# Designing a minibinder for the methylase RsmC

The binder covers a surface of RsmC made of an exposed helix, the loop that follows it and a neighbouring strand. The target is this 16S rRNA G1207 methylase from Actinomycetes, possibly just one domain of it. All structures and binding outcomes here come from computation, not measurement.

Target sequence: MIDISVDSTAYQFTVSSGVFSANRLDPGTAVLFRKAPRPGRGVFLDLGCGYGPISCVFAHQSPKVTMYAVDVNERALELVHENALALGVTDRVIAAKPDDVPADVVFDGIYSNPPIHVGKEALHEMLLRWLPRLGPDAEAWLVVARHLGGDSLRDWLVAQGWSAEKHASQKGYRILKVGRAETE

Starting binder: MTKAEEAAAFRAELDALTAELDRQPPSEERRRELLRLGRRIWRFRRRPGVSAGALKPTLKRLNAAMQRATQ

A model of the two together, with the target as the first chain:
Amino acid sequence: MIDISVDSTAYQFTVSSGVFSANRLDPGTAVLFRKAPRPGRGVFLDLGCGYGPISCVFAHQSPKVTMYAVDVNERALELVHENALALGVTDRVIAAKPDDVPADVVFDGIYSNPPIHVGKEALHEMLLRWLPRLGPDAEAWLVVARHLGGDSLRDWLVAQGWSAEKHASQKGYRILKVGRAETE
Amino acid sequence: MTKAEEAAAFRAELDALTAELDRQPPSEERRRELLRLGRRIWRFRRRPGVSAGALKPTLKRLNAAMQRATQ
């Protein structure tokens, strides 16, 4: 169990050594909570969700928000389910492996603090798979450590045809705002 | 037993257990029991051939009972 505070609300999360490596909220996720806009309503993706802090907090804060909490780690998804139930939001936090997300779901936004150990190629494959699932006016909010190539990720996204810009930087983390490029 | 019959029996069992716990006053033991039912639902839905939607009403009832247990 760890205790975190978001917007003056205390949350207690169940964690596991295989899913969590520290006794506090990930600093990149903390920057995302401080700097990225909060979803108000709709269907959102938490990509690489871990034990589910992003999904659970967002669903708890906004009763009209549904979160798809996606991770390849089965233990992480079990923790998401447990944490969502402990907060009374299991009807709006859907823990799923990538292949279990229905193909027809279109996201009103994507939030991601991908783990640093995935590597650049895996990160690119993940973004190429999931960014096309954004609705026409929806945006993705990506956390990246500045020293691990935040500028190169932005440039790569633009080269792939996405609108990508630096939204914020704090404590060595960058938040990228990604959206569909303007049609010509 | 068919997969549909297994799912129906599981839903009936979980709904009955949730209702029993929901009739009890809030307690840490009641909360832990509700969370244990949640783990059973998670494991059942991971089985081959189980539709994600098949357990939606059961999850909704469990979630409501958990909200009443939060103090």
């Amino acid at each position: 169990m760890i205790d975190i505070s978001v917007d003056s609300t205390a949350y207690q999360f169940t964690v596991s050594s295989g899913v969590f490596s520290a006794n506090r909220l990930d600093p990149g996720t903390a920057v995302l909570f401080r700097k990225a806009p909060r979803p108000g309503r709709g269907v959102f993706l938490d990509l690489g969700c871990g034990y589910g802090p992003i999904s659970c907090v967002f669903a708890h804060q906004s009763p009209k928000v549904t979160m798809y909490a996606v991770d390849v780690n089965e233990r992480a998804l079990e923790l998401v389910h447990e944490n969502a139930l402990a907060l009374g939001v299991t009807d709006r936090v859907i823990a799923a492996k990538p292949d279990d997300v229905p193909a027809d779901v279109v996201f009103d936004g994507i939030y991601s603090n991908p783990p640093i150990h995935v590597g650049k190629e895996a990160l690119h494959e993940m973004l190429l798979r999931w960014l096309p699932r954004l609705g026409p006016d929806a945006e993705a909010w990506l956390v990246v450590a500045r020293h691990l190539g935040g500028d190169s990720l932005r440039d790569w996204l633009v080269a792939q045809g996405w609108s990508a810009e630096k939204h914020a930087s704090q404590k060595g983390y960058r938040i990228l705002k990604v959206g569909r490029a303007e049609t010509e | 037993m068919t997969k549909a019959e297994e799912a129906a029996a599981f839903r009936a069992e979980l709904d009955a257990l949730t209702a029993e716990l929901d009739r009890q006053p809030p307690s840490e033991e009641r909360r832990r029991e509700l969370l244990r039912l949640g783990r059973r639902i998670w494991r059942f839905r991971r089985r081959p051939g189980v539709s994600a939607g098949a357990l939606k009403p059961t999850l909704k009832r469990l979630n409501a009972a958990m909200q009443r247990a939060t103090q």

The binder has 71 residues, and every higher-numbered residue below belongs to the target. Initially, binder helix 2 lies against the target helix around Glu78 and His81, while helix 3 meets Leu85 and the loop from Gly88 to Asp91. Each mutant is made from, and compared with, the best design so far: the incumbent.

## Helix 2 and the target helix

What happens with E20R in helix 1 plus L35R and W42F in helix 2?

Result: The combination is predicted to be helpful and becomes the incumbent. Position 20 makes no steady contact either way, and Arg35 only grazes target Leu85, where leucine packed against Leu85 and Ala86. Phe42 keeps tryptophan's contacts with Leu77, Glu78 and His81 but not Ala95. In helix 3, Lys56, Leu59 and Lys60 gain packing against Asp91, while Asn63 loses Val89 and Met66 loses Ala86. No single mutation can take the credit.

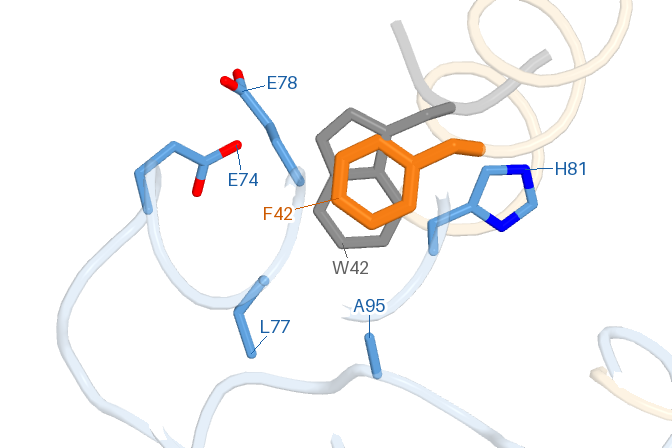
W42F beside target Leu77, Glu78 and His81, with the old side chain gray, the new one orange and target residues blue. The close-ups each come from a single predicted structure, whose polar contacts are dashed; the text goes by what most predictions agree on, which may be fewer bonds.

How does F42N fare alongside K60H and M66L in helix 3?

Result: This mutant is predicted to be very harmful, with no reliable binding arrangement. Small, polar asparagine may be unable to replace the ring, but the residues touching target Asp91 and Leu85 also change.

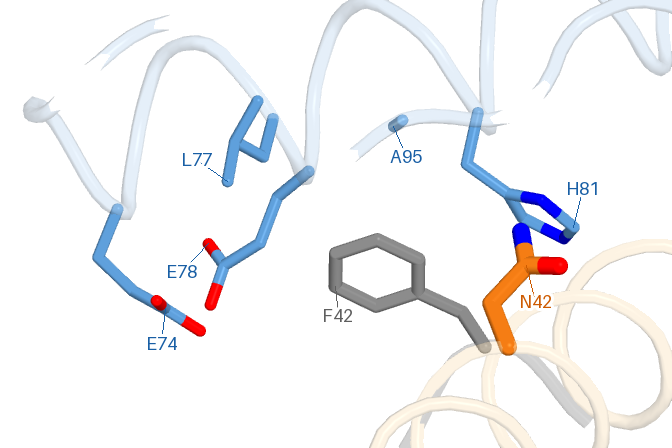
F42N overlaid on the incumbent's pose, near target Leu77, Glu78 and His81.

What about R45K and R46K in helix 2, with K60Q?

Result: Together they are predicted to be strongly harmful. Lys46 retains the salt bridge to target Glu74, and Gln60 adds a hydrogen bond to Asp91. Lys45, however, loses arginine's light contacts with His81, Thr90 and the strand, which might matter more than they appear to.

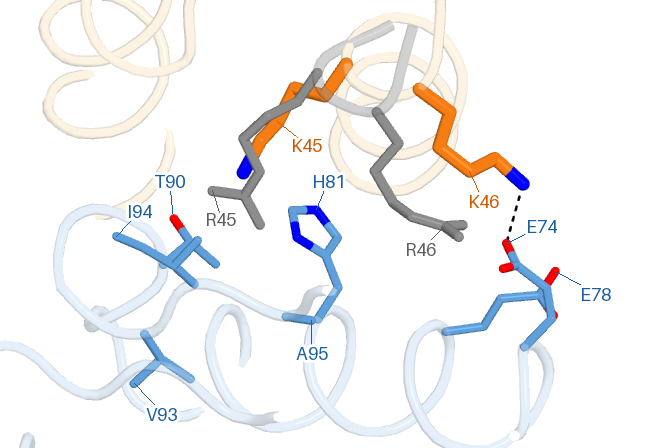
R45K and R46K with target Glu74, His81, Thr90 and Ile94.

What follows from R39Y and F42K in helix 2, with L62Y in helix 3?

Result: The set is predicted to be severely harmful, and its placement is uncertain. Arg39 only brushed target His81, so likelier causes are a charge replacing the Phe42 ring or a bulkier residue crowding Leu85.

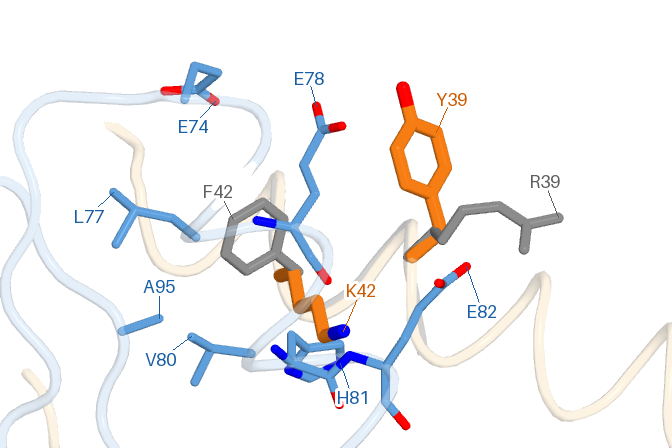
F42K and R39Y overlaid on the incumbent's pose, near target Leu77, Glu78, His81 and Glu82.

## The contact face and its surroundings

Does L55V, in helix 3, make a difference?

Result: It is predicted to be harmless, with essentially no change, and the incumbent stays. Neither side chain steadily touches the target.

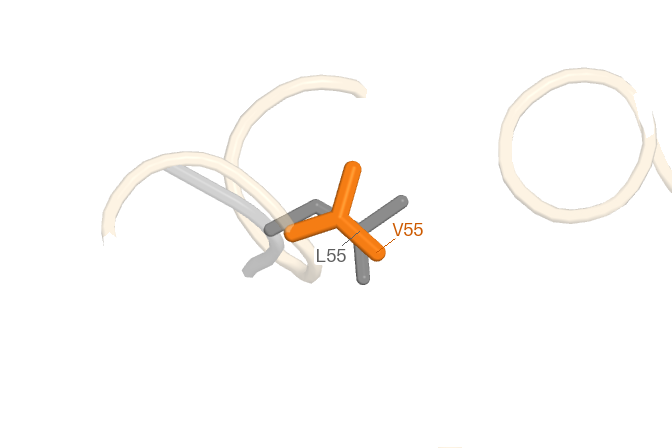
L55V, with no target residue close enough to draw.

How do R35A, F42V and R46W, all in helix 2, perform?

Result: The trio is predicted to be very harmful, leaving no dependable pose. Valine offers less packing surface than phenylalanine, and tryptophan cannot form a salt bridge with target Glu74. Either could contribute, probably more than losing Arg35's slight touch on Leu85.

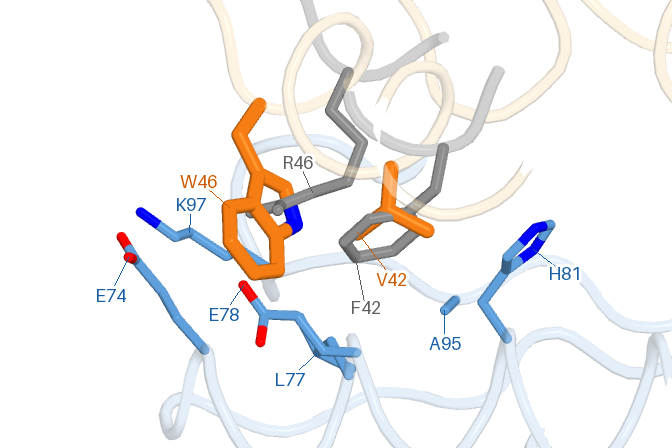
F42V and R46W with target Glu74, Leu77, His81 and Lys97.

What comes of A7I in helix 1 and R61K in helix 3?

Result: This pair is predicted to be helpful and is carried forward. Neither position steadily contacts the target, before or after. Asn63 regains packing against target Val89, but the contacts do little to explain the gain.

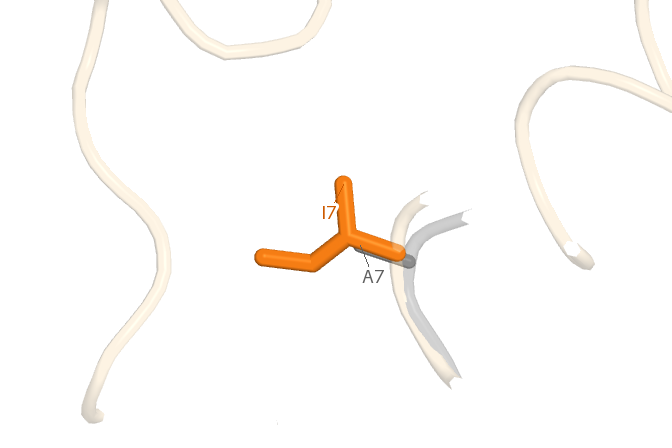
A7I, with no target residue within drawing range.

What is the effect of F42L with K56R in helix 3?

Result: The pairing is predicted to be strongly harmful. Leu42 packs against target Glu78, His81 and Ala95 but misses Leu77, which both aromatic residues reach. Arg56 only skims Asp91, where lysine packed. Both losses are plausible causes.

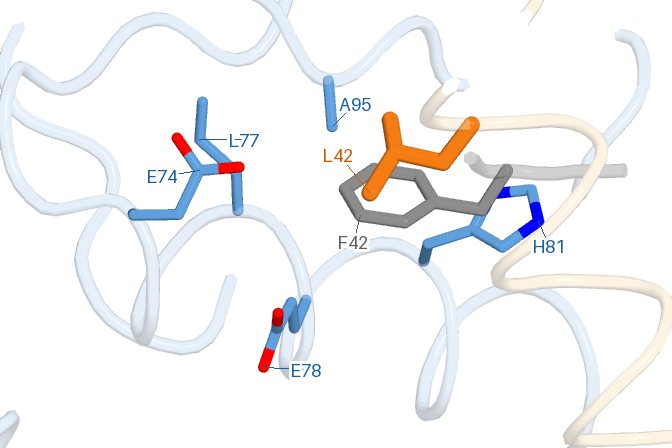
F42L among target Leu77, Glu78, His81 and Ala95.

## Around the target loop and helix

What does N63R, in helix 3, do alone?

Result: On its own it is predicted to be very harmful. Asparagine hydrogen-bonds to the backbone of target Gly88 and Thr90 and to the side chains of Thr90 and Asp91. Arginine instead bonds to the backbone of Leu85 and Ala86, while Leu59 and Lys60 lose their loop contacts. The loop seems to suit a short amide.

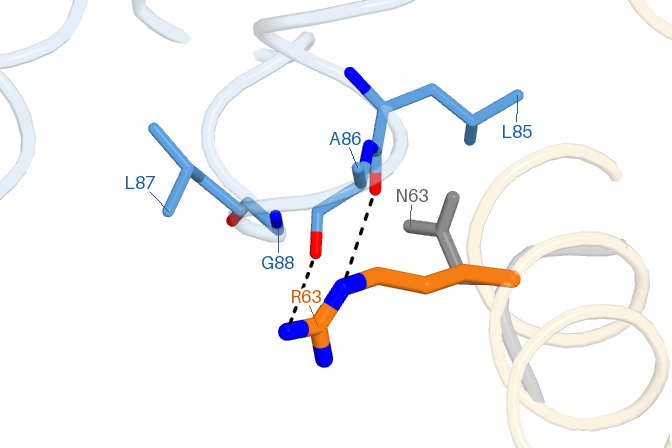
N63R with the old binder laid onto the new pose, beside target Leu85, Ala86, Leu87 and Gly88.

How does the binder take R39F, R46Q and L62D?

Result: These are predicted to be severely harmful, with no trustworthy pose. Arg39 had only glancing contacts, but Gln46 lacks the charge that paired with target Glu74. Asp62 also puts a charge where leucine packed against Leu85, probably a poor match.

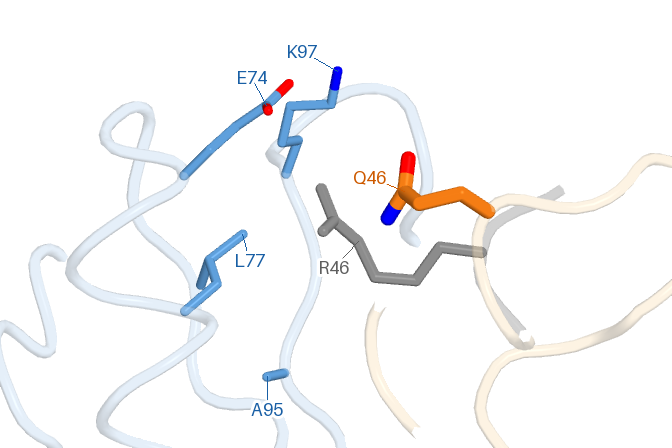
R46Q near target Glu74, Leu77 and Lys97.

And K56M, L59R and Q67A along helix 3?

Result: The mutant is predicted to be highly harmful and cannot be placed reliably. Lys56 packed against target Asp91, Leu59 against Thr90 and Asp91, and Gln67 against Gly88, with a hydrogen bond to the Ala86 backbone. Disturbing these together may loosen the hold on the loop.

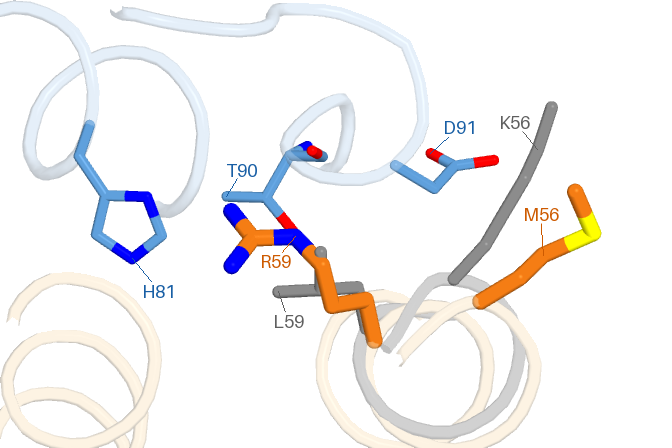
L59R and K56M overlaid on the incumbent's pose, near target His81, Thr90 and Asp91.

What does F42Q do by itself?

Result: This single mutation is predicted to be very harmful, and no convincing pose emerges. A flexible, polar amide apparently cannot replace a flat ring against target Leu77, Glu78 and His81.

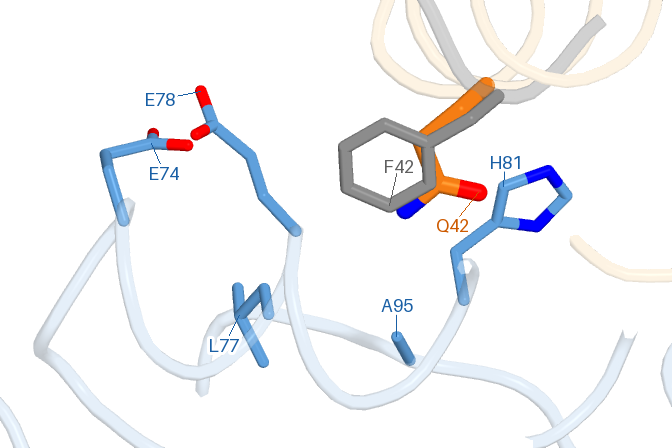
F42Q with target Leu77, Glu78, His81 and Ala95.

What if R45E and K60E reverse two charges?

Result: The double reversal is predicted to be strongly harmful, with the pose left uncertain. Glu60 may repel target Asp91, against which lysine packed, while Glu45 replaces the arginine that reached toward Thr90 and the strand.

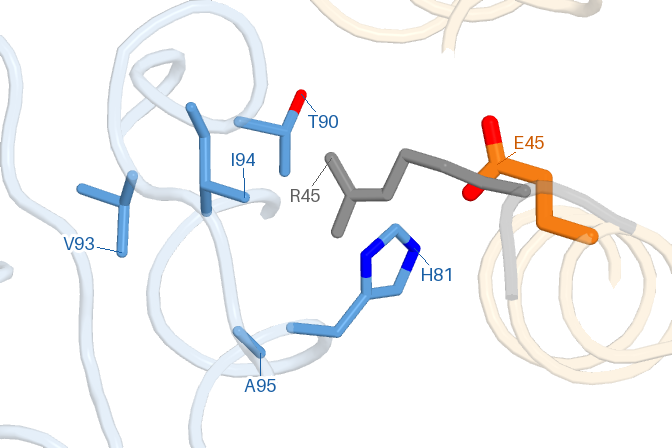
R45E near target His81, Thr90, Val93 and Ile94.

How do R35M in helix 2 and M66F in helix 3 fare?

Result: They are predicted to be very harmful. Met35 now packs against target Glu82 and Leu85, Phe66 adds Ala86 to methionine's Leu85 contact, and Arg39 gains a salt bridge to Glu82. Yet Asn63 loses its Val89 packing and its bond to the Thr90 backbone, suggesting that the new packing costs some fit at the loop.

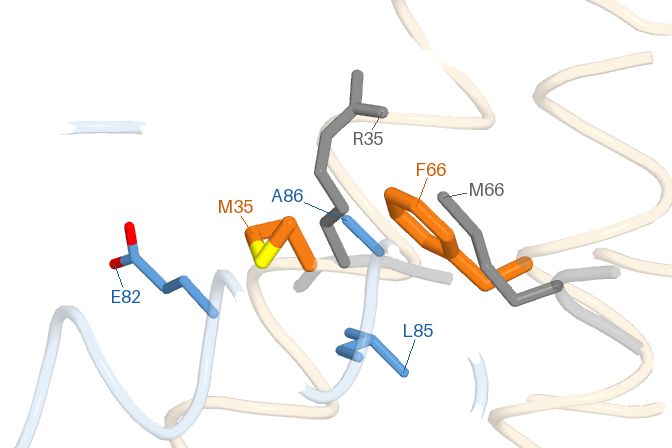
M66F and R35M beside target Glu82, Leu85 and Ala86.

What happens when R46H accompanies N63Q?

Result: This combination is predicted to be severely harmful. His46 loses the salt bridge to target Glu74. The longer Gln63 still bonds to Gly88 and Thr90 but not Asp91, which also loses its packing with Lys56, Leu59 and Lys60. New salt bridges from Arg39 to Glu82 and Arg43 to Glu78 evidently do not compensate.

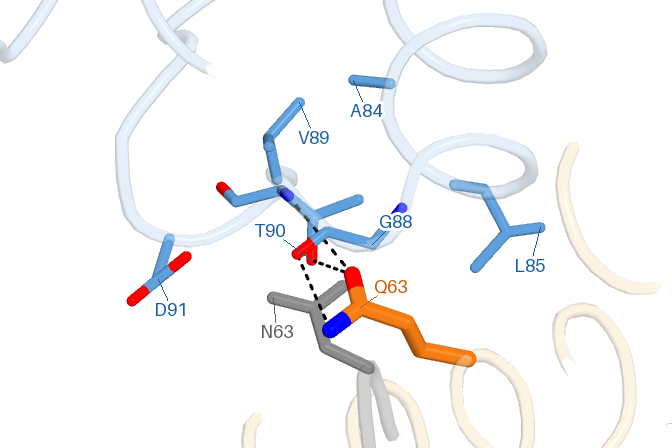
N63Q with target Leu85, Gly88, Thr90 and Asp91.

What about R46Y, L59M and K60D?

Result: As a group they are predicted to be highly harmful, yielding no credible pose. Tyrosine lacks the charge to pair with target Glu74, methionine alters the residue packed on Thr90 and Asp91, and aspartate may repel Asp91. Their effects cannot be separated.

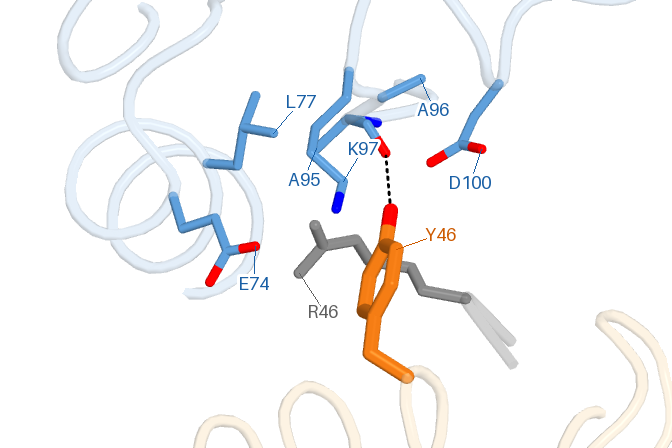
R46Y near target Glu74, Leu77, Lys97 and Asp100.

## The margins of the interface

What does R30I, in helix 2, change?

Result: It is predicted to be helpful, giving a new incumbent. Neither residue steadily touches the target. Elsewhere, Lys56 trades packing on target Asp91 for a hydrogen bond to its backbone, and Gln67 stops packing on Gly88. Any benefit is presumably indirect.

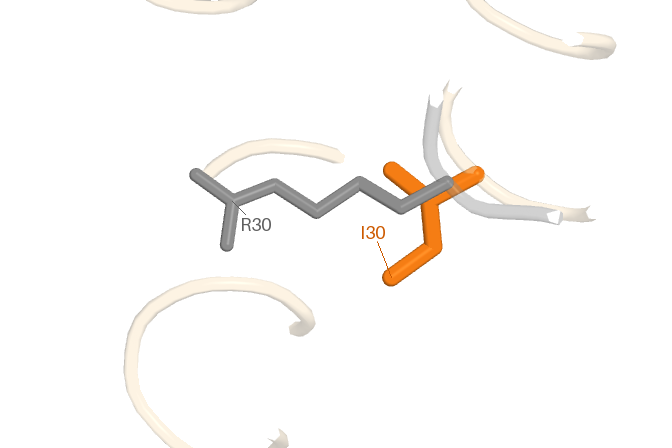
R30I, with no target residue near enough to show.

How do L34F and R35V in helix 2 fare with A52W in helix 3?

Result: The three are predicted to be very harmful, and the binder finds no reliable position. Leu34 and Arg35 only grazed target Leu85, as Ala52 did Ile94. The larger rings may crowd these margins, though the contacts do not establish that.

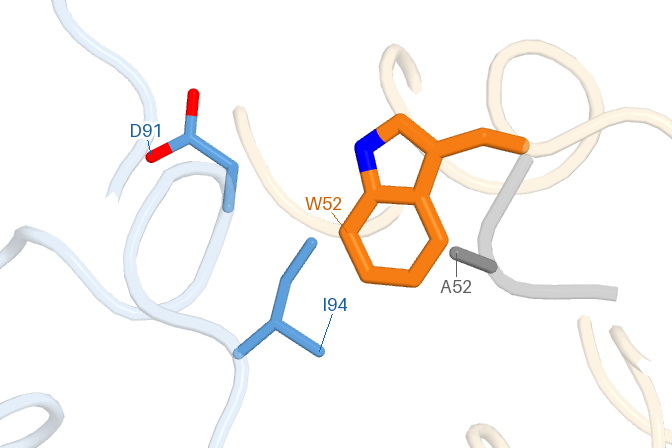
A52W near target Asp91 and Ile94.

## What this target wants

The best design carries A7I, E20R, R30I, L35R, W42F and R61K. It is predicted to bind far better than the start, with a confidently modelled interface.

Final binder: MTKAEEIAAFRAELDALTARLDRQPPSEEIRRELRRLGRRIFRFRRRPGVSAGALKPTLKKLNAAMQRATQ

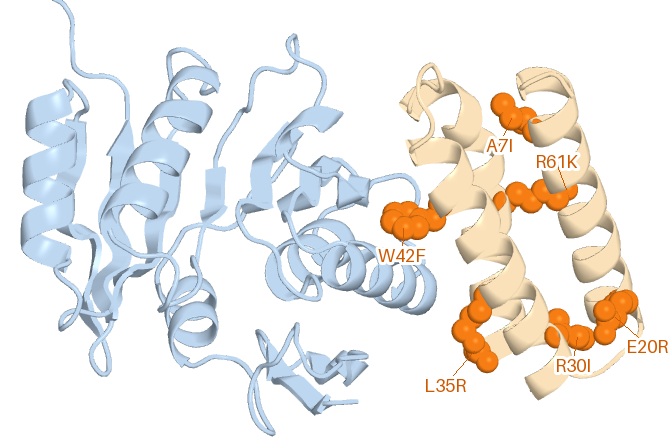
The final complex, with the target pale blue, the binder pale orange and side chains that differ from the start as orange spheres.

On binder helix 2, the predictions favor an aromatic ring at position 42, here phenylalanine against target Leu77, Glu78, His81 and Ala95. Gly38 hydrogen-bonds through its backbone to His81, Arg45 bonds to the Thr90 backbone, and Arg46 pairs with Glu74.

On helix 3, they favor a short amide, Asn63, bonding to Gly88, Thr90 and Asp91. Lys56, Leu59 and Lys60 gather around Asp91, and nonpolar Leu62 and Met66 cover Leu85. Only positions 42 and 63 among these are changed in isolation, so the other preferences are less certain.

The predictions argue against non-aromatic residues at 42, longer side chains at 63, losing the arginines at 45 and 46, and acidic residues facing Asp91 or Leu85. They also disfavor extra packing on the target helix when it costs contacts with the loop.